Q: The binder covers a surface made of a helical stretch and a neighbouring strand on a putative quinol monooxygenase from Flavobacterium. The target sequence is: MITVTGTFTVKKNKIEEFQTGTLELQNASLNTDKGCIEYKFHQQQDAPENFFVYEIWDEMASLELHGASQHFNKFSKLLEGNLDKELDIRIYNTI

The starting nanobody, numbered sequentially along its chain, is: EVQLVESGGGVVQPGGSLRLSCAASGSIFSKSLMAWYRQAPGKQRELVALITPKGIRLSADSVKGRFTISRVNAKDTVYLQMNSLRPEDTALYYCYMLDSTDDGDDEYWGQGTLVTVSS

Predicted starting complex, target first:
Amino acid sequence: MITVTGTFTVKKNKIEEFQTGTLELQNASLNTDKGCIEYKFHQQQDAPENFFVYEIWDEMASLELHGASQHFNKFSKLLEGNLDKELDIRIYNTI
Amino acid sequence: EVQLVESGGGVVQPGGSLRLSCAASGSIFSKSLMAWYRQAPGKQRELVALITPKGIRLSADSVKGRFTISRVNAKDTVYLQMNSLRPEDTALYYCYMLDSTDDGDDEYWGQGTLVTVSS
């Protein structure tokens, strides 16, 4: 099992668009991606422009298929030109 | 059928740089996830970096800040820029492509290109 975390900061005038877009990606990932165990977006309590995602996958191959998926590519288009800070993705081996 | 051809490996001193290339043929490269893996003697094959069709990049912690994956879809080519090379980067480097089509997921591997970091 692997754990993935992602952080990003969106332009303040895009917060609501990203609230919708992150929920769409979350639901698509949980409902259609093989090996998706957890996929949950969060916003920072006092700075809603800051998003955090927590993901758990059964194996690396499942994460790779997610990265190639239409729903991830749709979300990636939303990121283009709308970030104040670069997307930071980290992968952990589950102990 | 898809063929992946790596190039750019060689022998380099610690602190040096190399640029690996992987040319894909007979494929829908622009819609595929591309990656570089490496395997050192006696070790398991490990992910070095990947890049999604839309250019989202992920690198292993051991190479973050030193290696950069990139792609040029017009050339059906993925690159790995390797800077500040260390002896522990010595490995056989493989190009990987994941082609996720309507009813199937197809994995493709290159033959590998050897990188040796030695004084």
């Amino acid at each position: 099992m692997i754990t993935v975390t992602g952080t990003f900061t969106v332009k303040k005038n895009k917060i609501e668009e990203f609230q919708t877009g992150t929920l769409e990606l979350q639901n698509a990932s949980l409902n259609t991606d093989k090996g998706c165990i957890e996929y949950k977006f969060h916003q920072q309590q006092d700075a809603p422009e800051n998003f955090f995602v927590y993901e758990i996958w059964d194996e690396m191959a499942s994460l790779e298929l997610h990265g190639a998926s239409q729903h991830f590519n749709k979300f990636s288009k939303l990121l283009e030109g709308n970030l104040d800070k670069e997307l930071d993705i980290r992968i952990y081996n589950t102990i | 059928e898809v063929q992946l051809v790596e190039s750019g490996g060689g022998v380099v001193q610690p602190g040096g740089s190399l640029r690996l290339s992987c040319a894909a043929s007979g494929s829908i490269f622009s819609k595929s996830l591309m990656a570089w893996y490496r395997q050192a003697p006696g070790k398991q094959r490990e992910l070095v970096a990947l890049i999604t069709p839309k250019g989202i990049r992920l690198s292993a912690d051991s190479v973050k800040g030193r290696f950069t994956i990139s792609r040029v879809n017009a050339k059906d080519t993925v690159y790995l820029q390797m800077n500040s090379l260390r002896p522990e980067d010595t490995a056989l480097y493989y190009c990987y492509m994941l082609d996720s089509t309507d009813d199937g997921d197809d994995e493709y591997w290159g033959q590998g290109t050897l990188v040796t970091v030695s004084s």

How do they meet?

A: The binder's CDR1 and CDR3 lie against the target's helical residues around E64 and L65. CDR2 runs from target G67 past F72 and K77 to the strand carrying I89 and I91. All structures and binding changes here are computed, not measured, and reflect how a model rates each variant's interface.

Q: Does the binder replacement L58Y make the predicted association less stable?

A: Yes, much less stable. In CDR2, L58 rests on target I89 and I91. The model cannot place the tyrosine variant reliably, so no new contacts explain the drop.

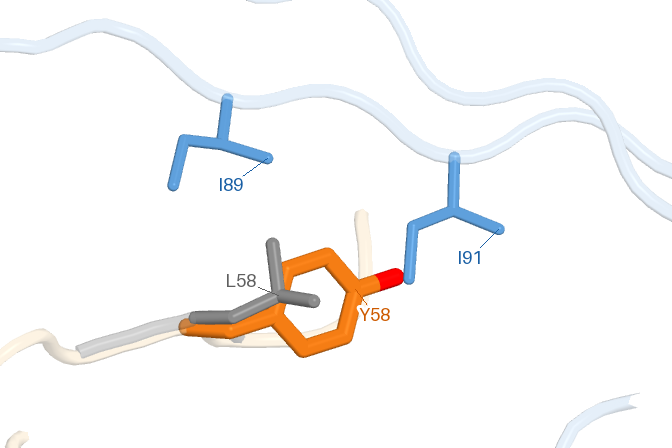
Binder L58Y overlaid on the earlier pose beside target I89 and I91, with the old side chain gray, the new one orange and target residues blue. Here and below, any dashes link polar atoms that lie close in one sampled model; the text follows the consensus of the predictions, so the two can differ.

Q: Would a variant with P53I and I56L be predicted to bind better or worse than the current lead?

A: Far worse. Within CDR2, P53 touches target N73, while I56 sits against F72, S76 and L87. The variant's pose is uncertain. Losing proline's rigidity or isoleucine's shape could matter, but the two effects cannot be separated.

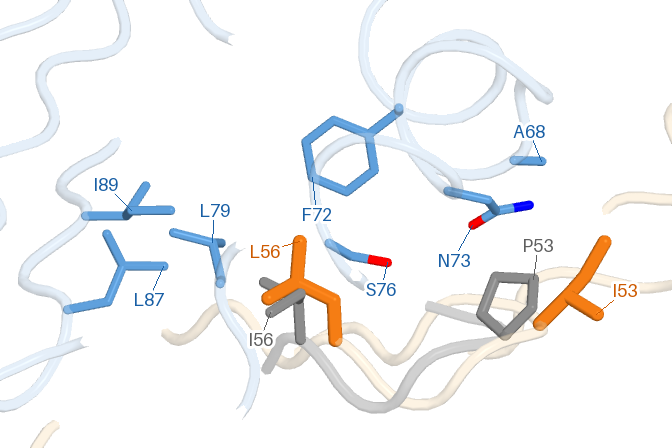
Binder P53I and I56L near target A68, F72, N73, S76 and L87.

Q: Good or bad for predicted binding: P53L alone?

A: Bad. The proline meets target N73, and with leucine no dependable pose emerges. Proline restricts the backbone, so it may help hold CDR2 in shape.

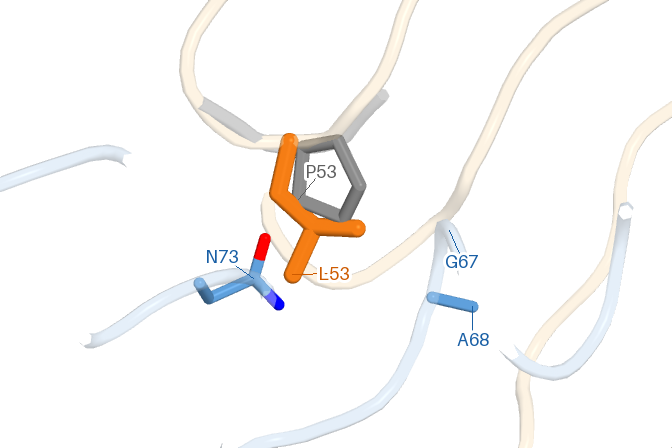
Binder P53L near target G67, A68 and N73.

Q: With L33I, does the modelled binder become less sticky?

A: Yes, far less. L33, in CDR1, lies against target E64 and G67, and the variant has no trustworthy pose. Isoleucine is equally large but branches nearer the backbone, which suggests shape matters here.

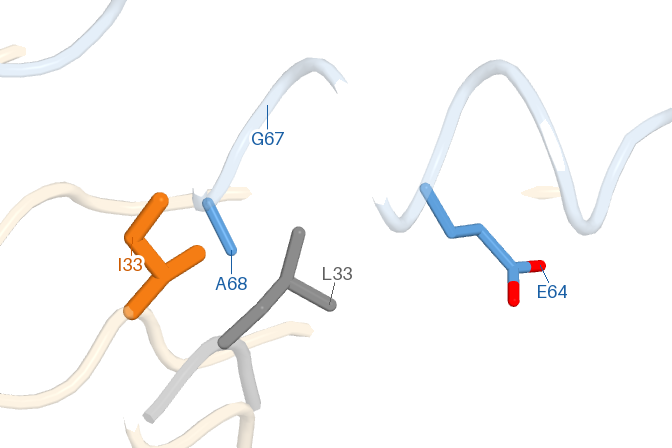
Binder L33I near target E64, G67 and A68.

Q: Do P53E and L98H together make the predicted association less stable?

A: Yes, by a wide margin. They remove the proline beside target N73 and the CDR3 leucine against target E64 and L65. The model finds no convincing arrangement, and neither replacement can be singled out.

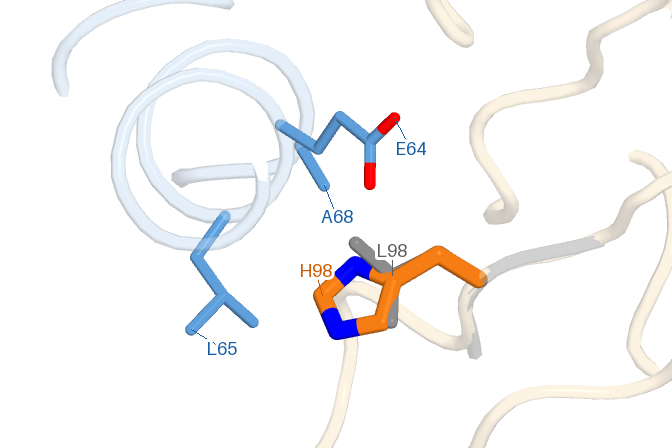
Binder L98H overlaid on the earlier pose near target E64, L65 and A68.

Q: Would S100A be expected to bind better or worse?

A: Better, and it becomes the current lead. Serine and alanine at this CDR3 position both only graze target L65 and A68, so contacts don't explain the gain. Dropping a hydroxyl may suit those nonpolar neighbours.

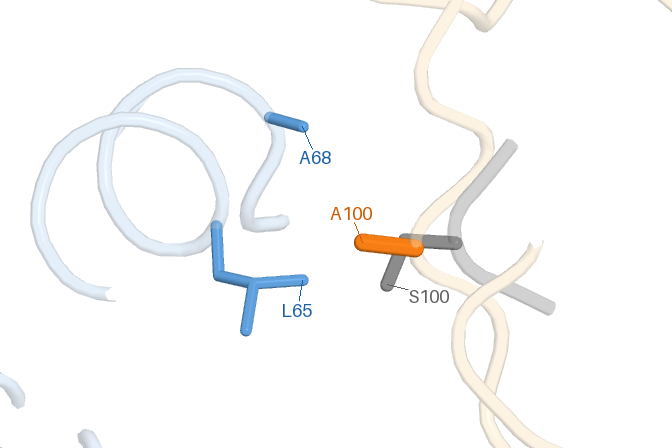
Binder S100A beside target L65 and A68.

Q: Good or bad in the model: K54R?

A: Good, so the current lead now carries S100A and K54R. In CDR2, K54 lies along target N73, S76 and K77, close to K77's like charge. Arginine keeps those contacts and reaches target E80 for a salt bridge, the likely benefit. Elsewhere, binder L33 gains contact with target A68. Binder K64 loses its salt bridge to target D88 and hydrogen bond to I89's backbone, and binder Y96 loses its hydrogen bond to target E64.

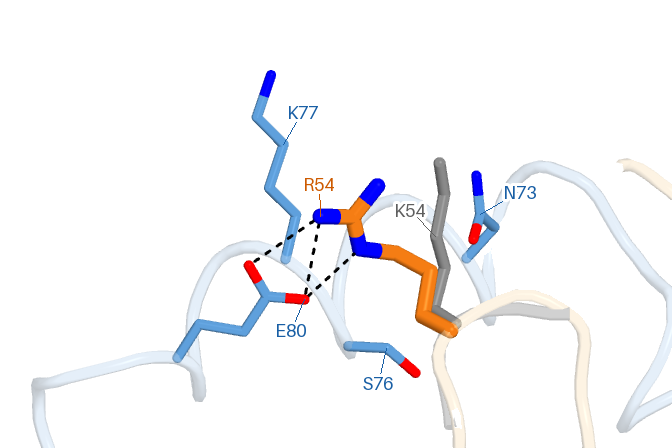
Binder K54R with target N73, S76, K77 and E80.

Q: With L58Y on this lead, is the binder predicted to become less sticky?

A: No, about equally sticky, and the lead stays. Here L58 touches only target I91, whereas tyrosine spans I89, R90 and I91, with small contact shifts elsewhere. A replacement that was costly earlier is now tolerated, so its effect apparently depends on the rest of the binder.

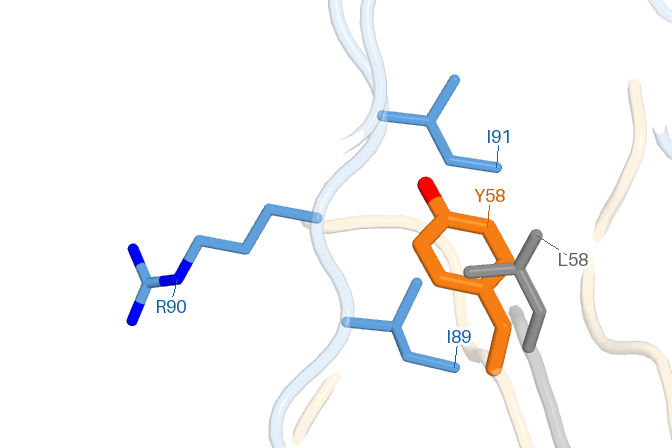
Binder L58Y against target I89, R90 and I91.

Q: Do T52R and L98Y make the modelled association less stable?

A: Yes, much less stable. T52, in CDR2, fits against target G67 and F72, and L98 against target E64 and L65. Both replacements add bulk and might crowd the helical surface, but without a reliable pose that remains a guess.

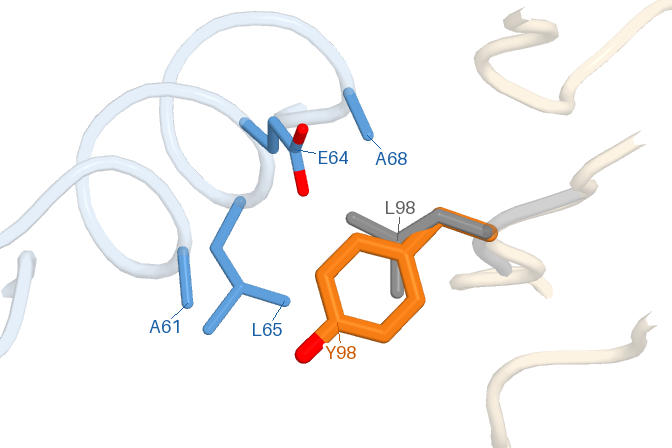
Binder L98Y overlaid on the earlier pose near target A61, E64, L65 and A68.

Q: Would Y96H be predicted to bind better or worse?

A: Neither; about the same, so it is not kept. In the current lead this CDR3 tyrosine only brushes target E64, and histidine does likewise.

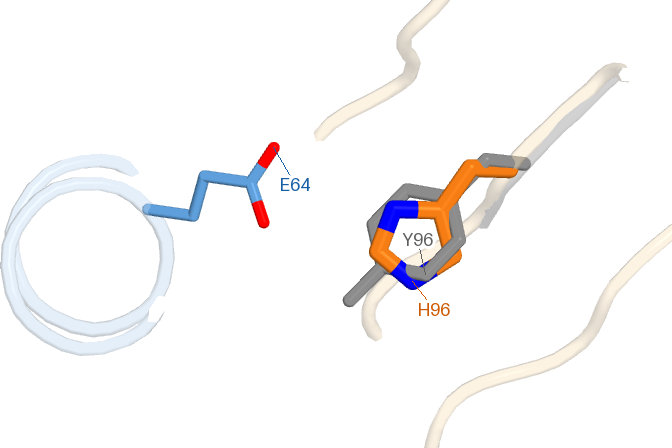
Binder Y96H beside target E64.

Q: Good or bad for computed binding: I56E with Y96R?

A: Very bad. I56 normally nestles against target F72 and L87, with Y96 near E64. The variant docks differently: E56 hydrogen bonds to target Q26 and forms a salt bridge with K40, while R96 skims T20 and E24. A charge probably suits the F72 patch poorly, though either replacement could cause the move.

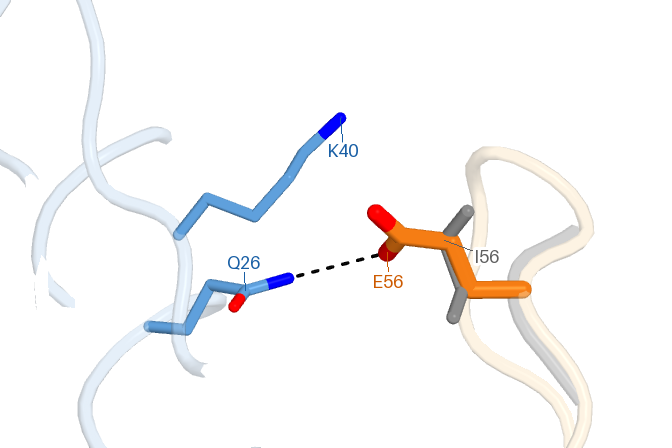
Binder I56E near target Q26 and K40, with the old binder overlaid on the new pose.

Q: With R54P and Y96V, does the modelled binder become less sticky?

A: Yes, far less, and its placement is uncertain. Proline cannot reproduce arginine's salt bridge to target E80 and may distort CDR2. Valine also shortens the side chain near target E64, so the cause is unresolved.

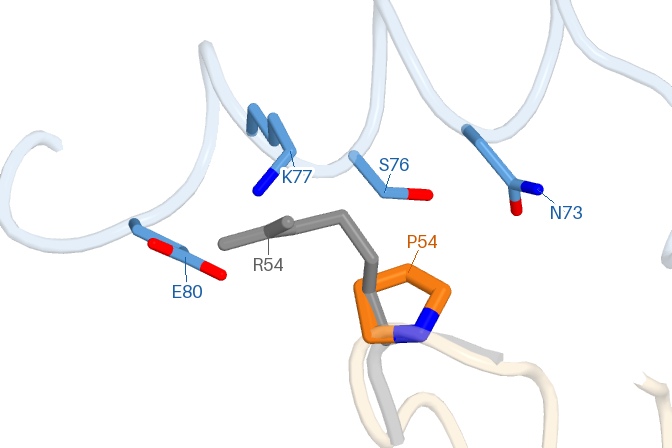
Binder R54P near target N73, S76, K77 and E80.

Q: Does L33P make the predicted association less stable?

A: Yes, greatly. Leucine covers target E64, G67 and A68, but proline reaches only A68. Binder L50 now touches target E64, and binder K64 and Y96 regain their hydrogen bonds, without making up the loss. Together with L33I, this suggests leucine's particular shape fits this spot.

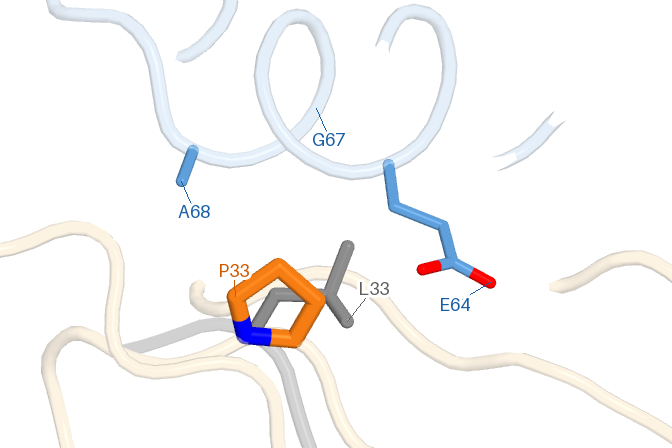
Binder L33P near target E64, G67 and A68.

Q: Would K31R with R54S be expected to bind better or worse?

A: Worse. At CDR1 position 31, either side chain makes only glancing contact with target A68. S54 hydrogen bonds to target N73 and S76 but gives up the K77 contact and E80 salt bridge. That loss is the likelier cause, although the replacements come together.

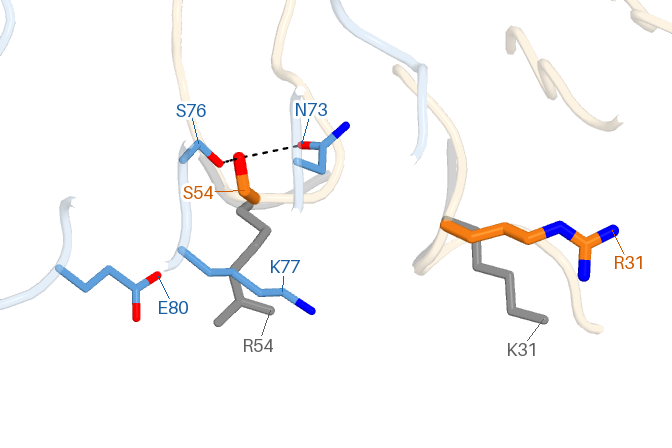
Binder K31R and R54S, with target N73, S76, K77 and E80.

Q: Good or bad for predicted binding: R54L?

A: Bad. Leucine still lies against target N73, S76 and K77, but cannot pair with E80. Since lysine also trails arginine, the position seems to reward a positive charge that reaches E80.

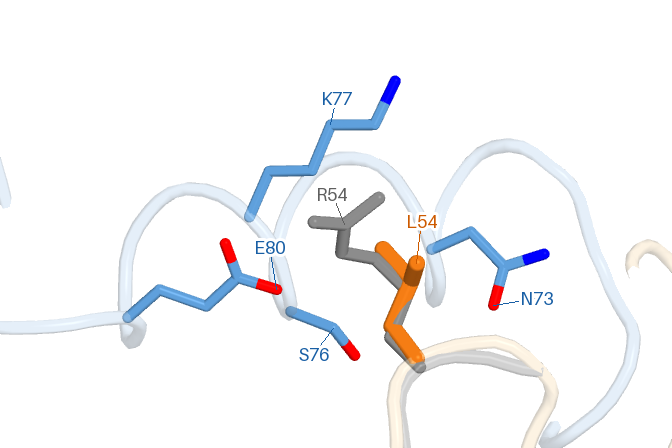
Binder R54L with target N73, S76, K77 and E80.

Q: With Y96H and L98R, is the binder predicted to become less sticky?

A: No, much stickier, and this becomes the current lead. R98 keeps leucine's contacts with target E64 and L65, adds A61 and forms a salt bridge with E64. H96 hydrogen bonds to E64, which the tyrosine only brushed. Binder K64 recovers its bond to target I89's backbone, and binder P53 replaces L33 against target A68. Y96H alone changes little, so L98R appears to drive the gain, though it may need histidine alongside.

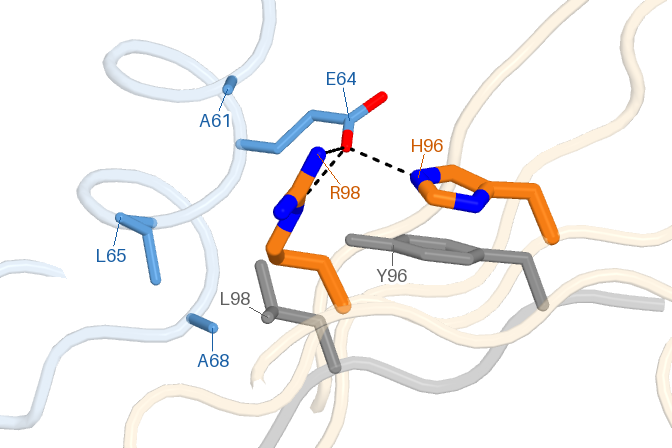
Binder Y96H and L98R with target A61, E64, L65 and A68.

Q: Which design is best overall?

A: The one carrying K54R, Y96H, L98R and S100A. It has a confidently modelled interface and is predicted to bind far better than the start. Its sequence is: EVQLVESGGGVVQPGGSLRLSCAASGSIFSKSLMAWYRQAPGKQRELVALITPRGIRLSADSVKGRFTISRVNAKDTVYLQMNSLRPEDTALYYCHMRDATDDGDDEYWGQGTLVTVSS

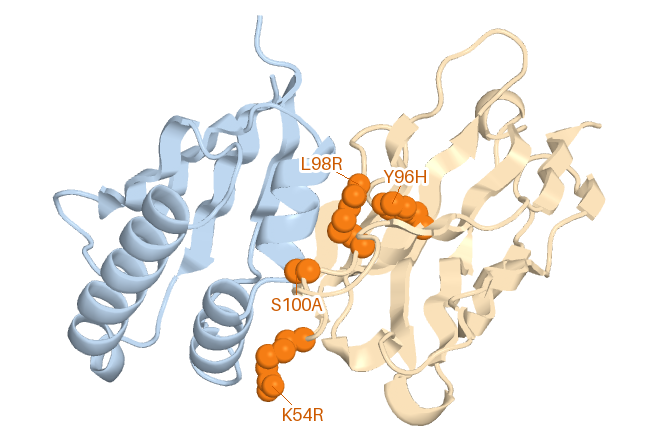
The final complex, with the target pale blue, the binder pale orange and side chains that differ from the start as orange spheres.

Q: What does this target want from a binder?

A: The predictions favor long, positive side chains that lie along the helical surface and reach its glutamates: binder R54 for target E80 and R98 for target E64. Binder H96 and framework Y37 also hydrogen bond to E64, and a small nonpolar alanine at 100 suits target A68.

Around these, they favor keeping binder L33 against target E64 and G67, and P53 beside N73. Binder T52 and I56 cover target F72, though neither is replaced alone. Binder L58 covers target I89 and I91, where tyrosine is at best neutral.

They disfavor isoleucine or proline at 33, replacing P53, and giving up arginine at 54. Arginine at 52, leucine or glutamate at 56, and histidine or tyrosine at 98 fare badly too, but appear only in pairs, so those warnings are less certain.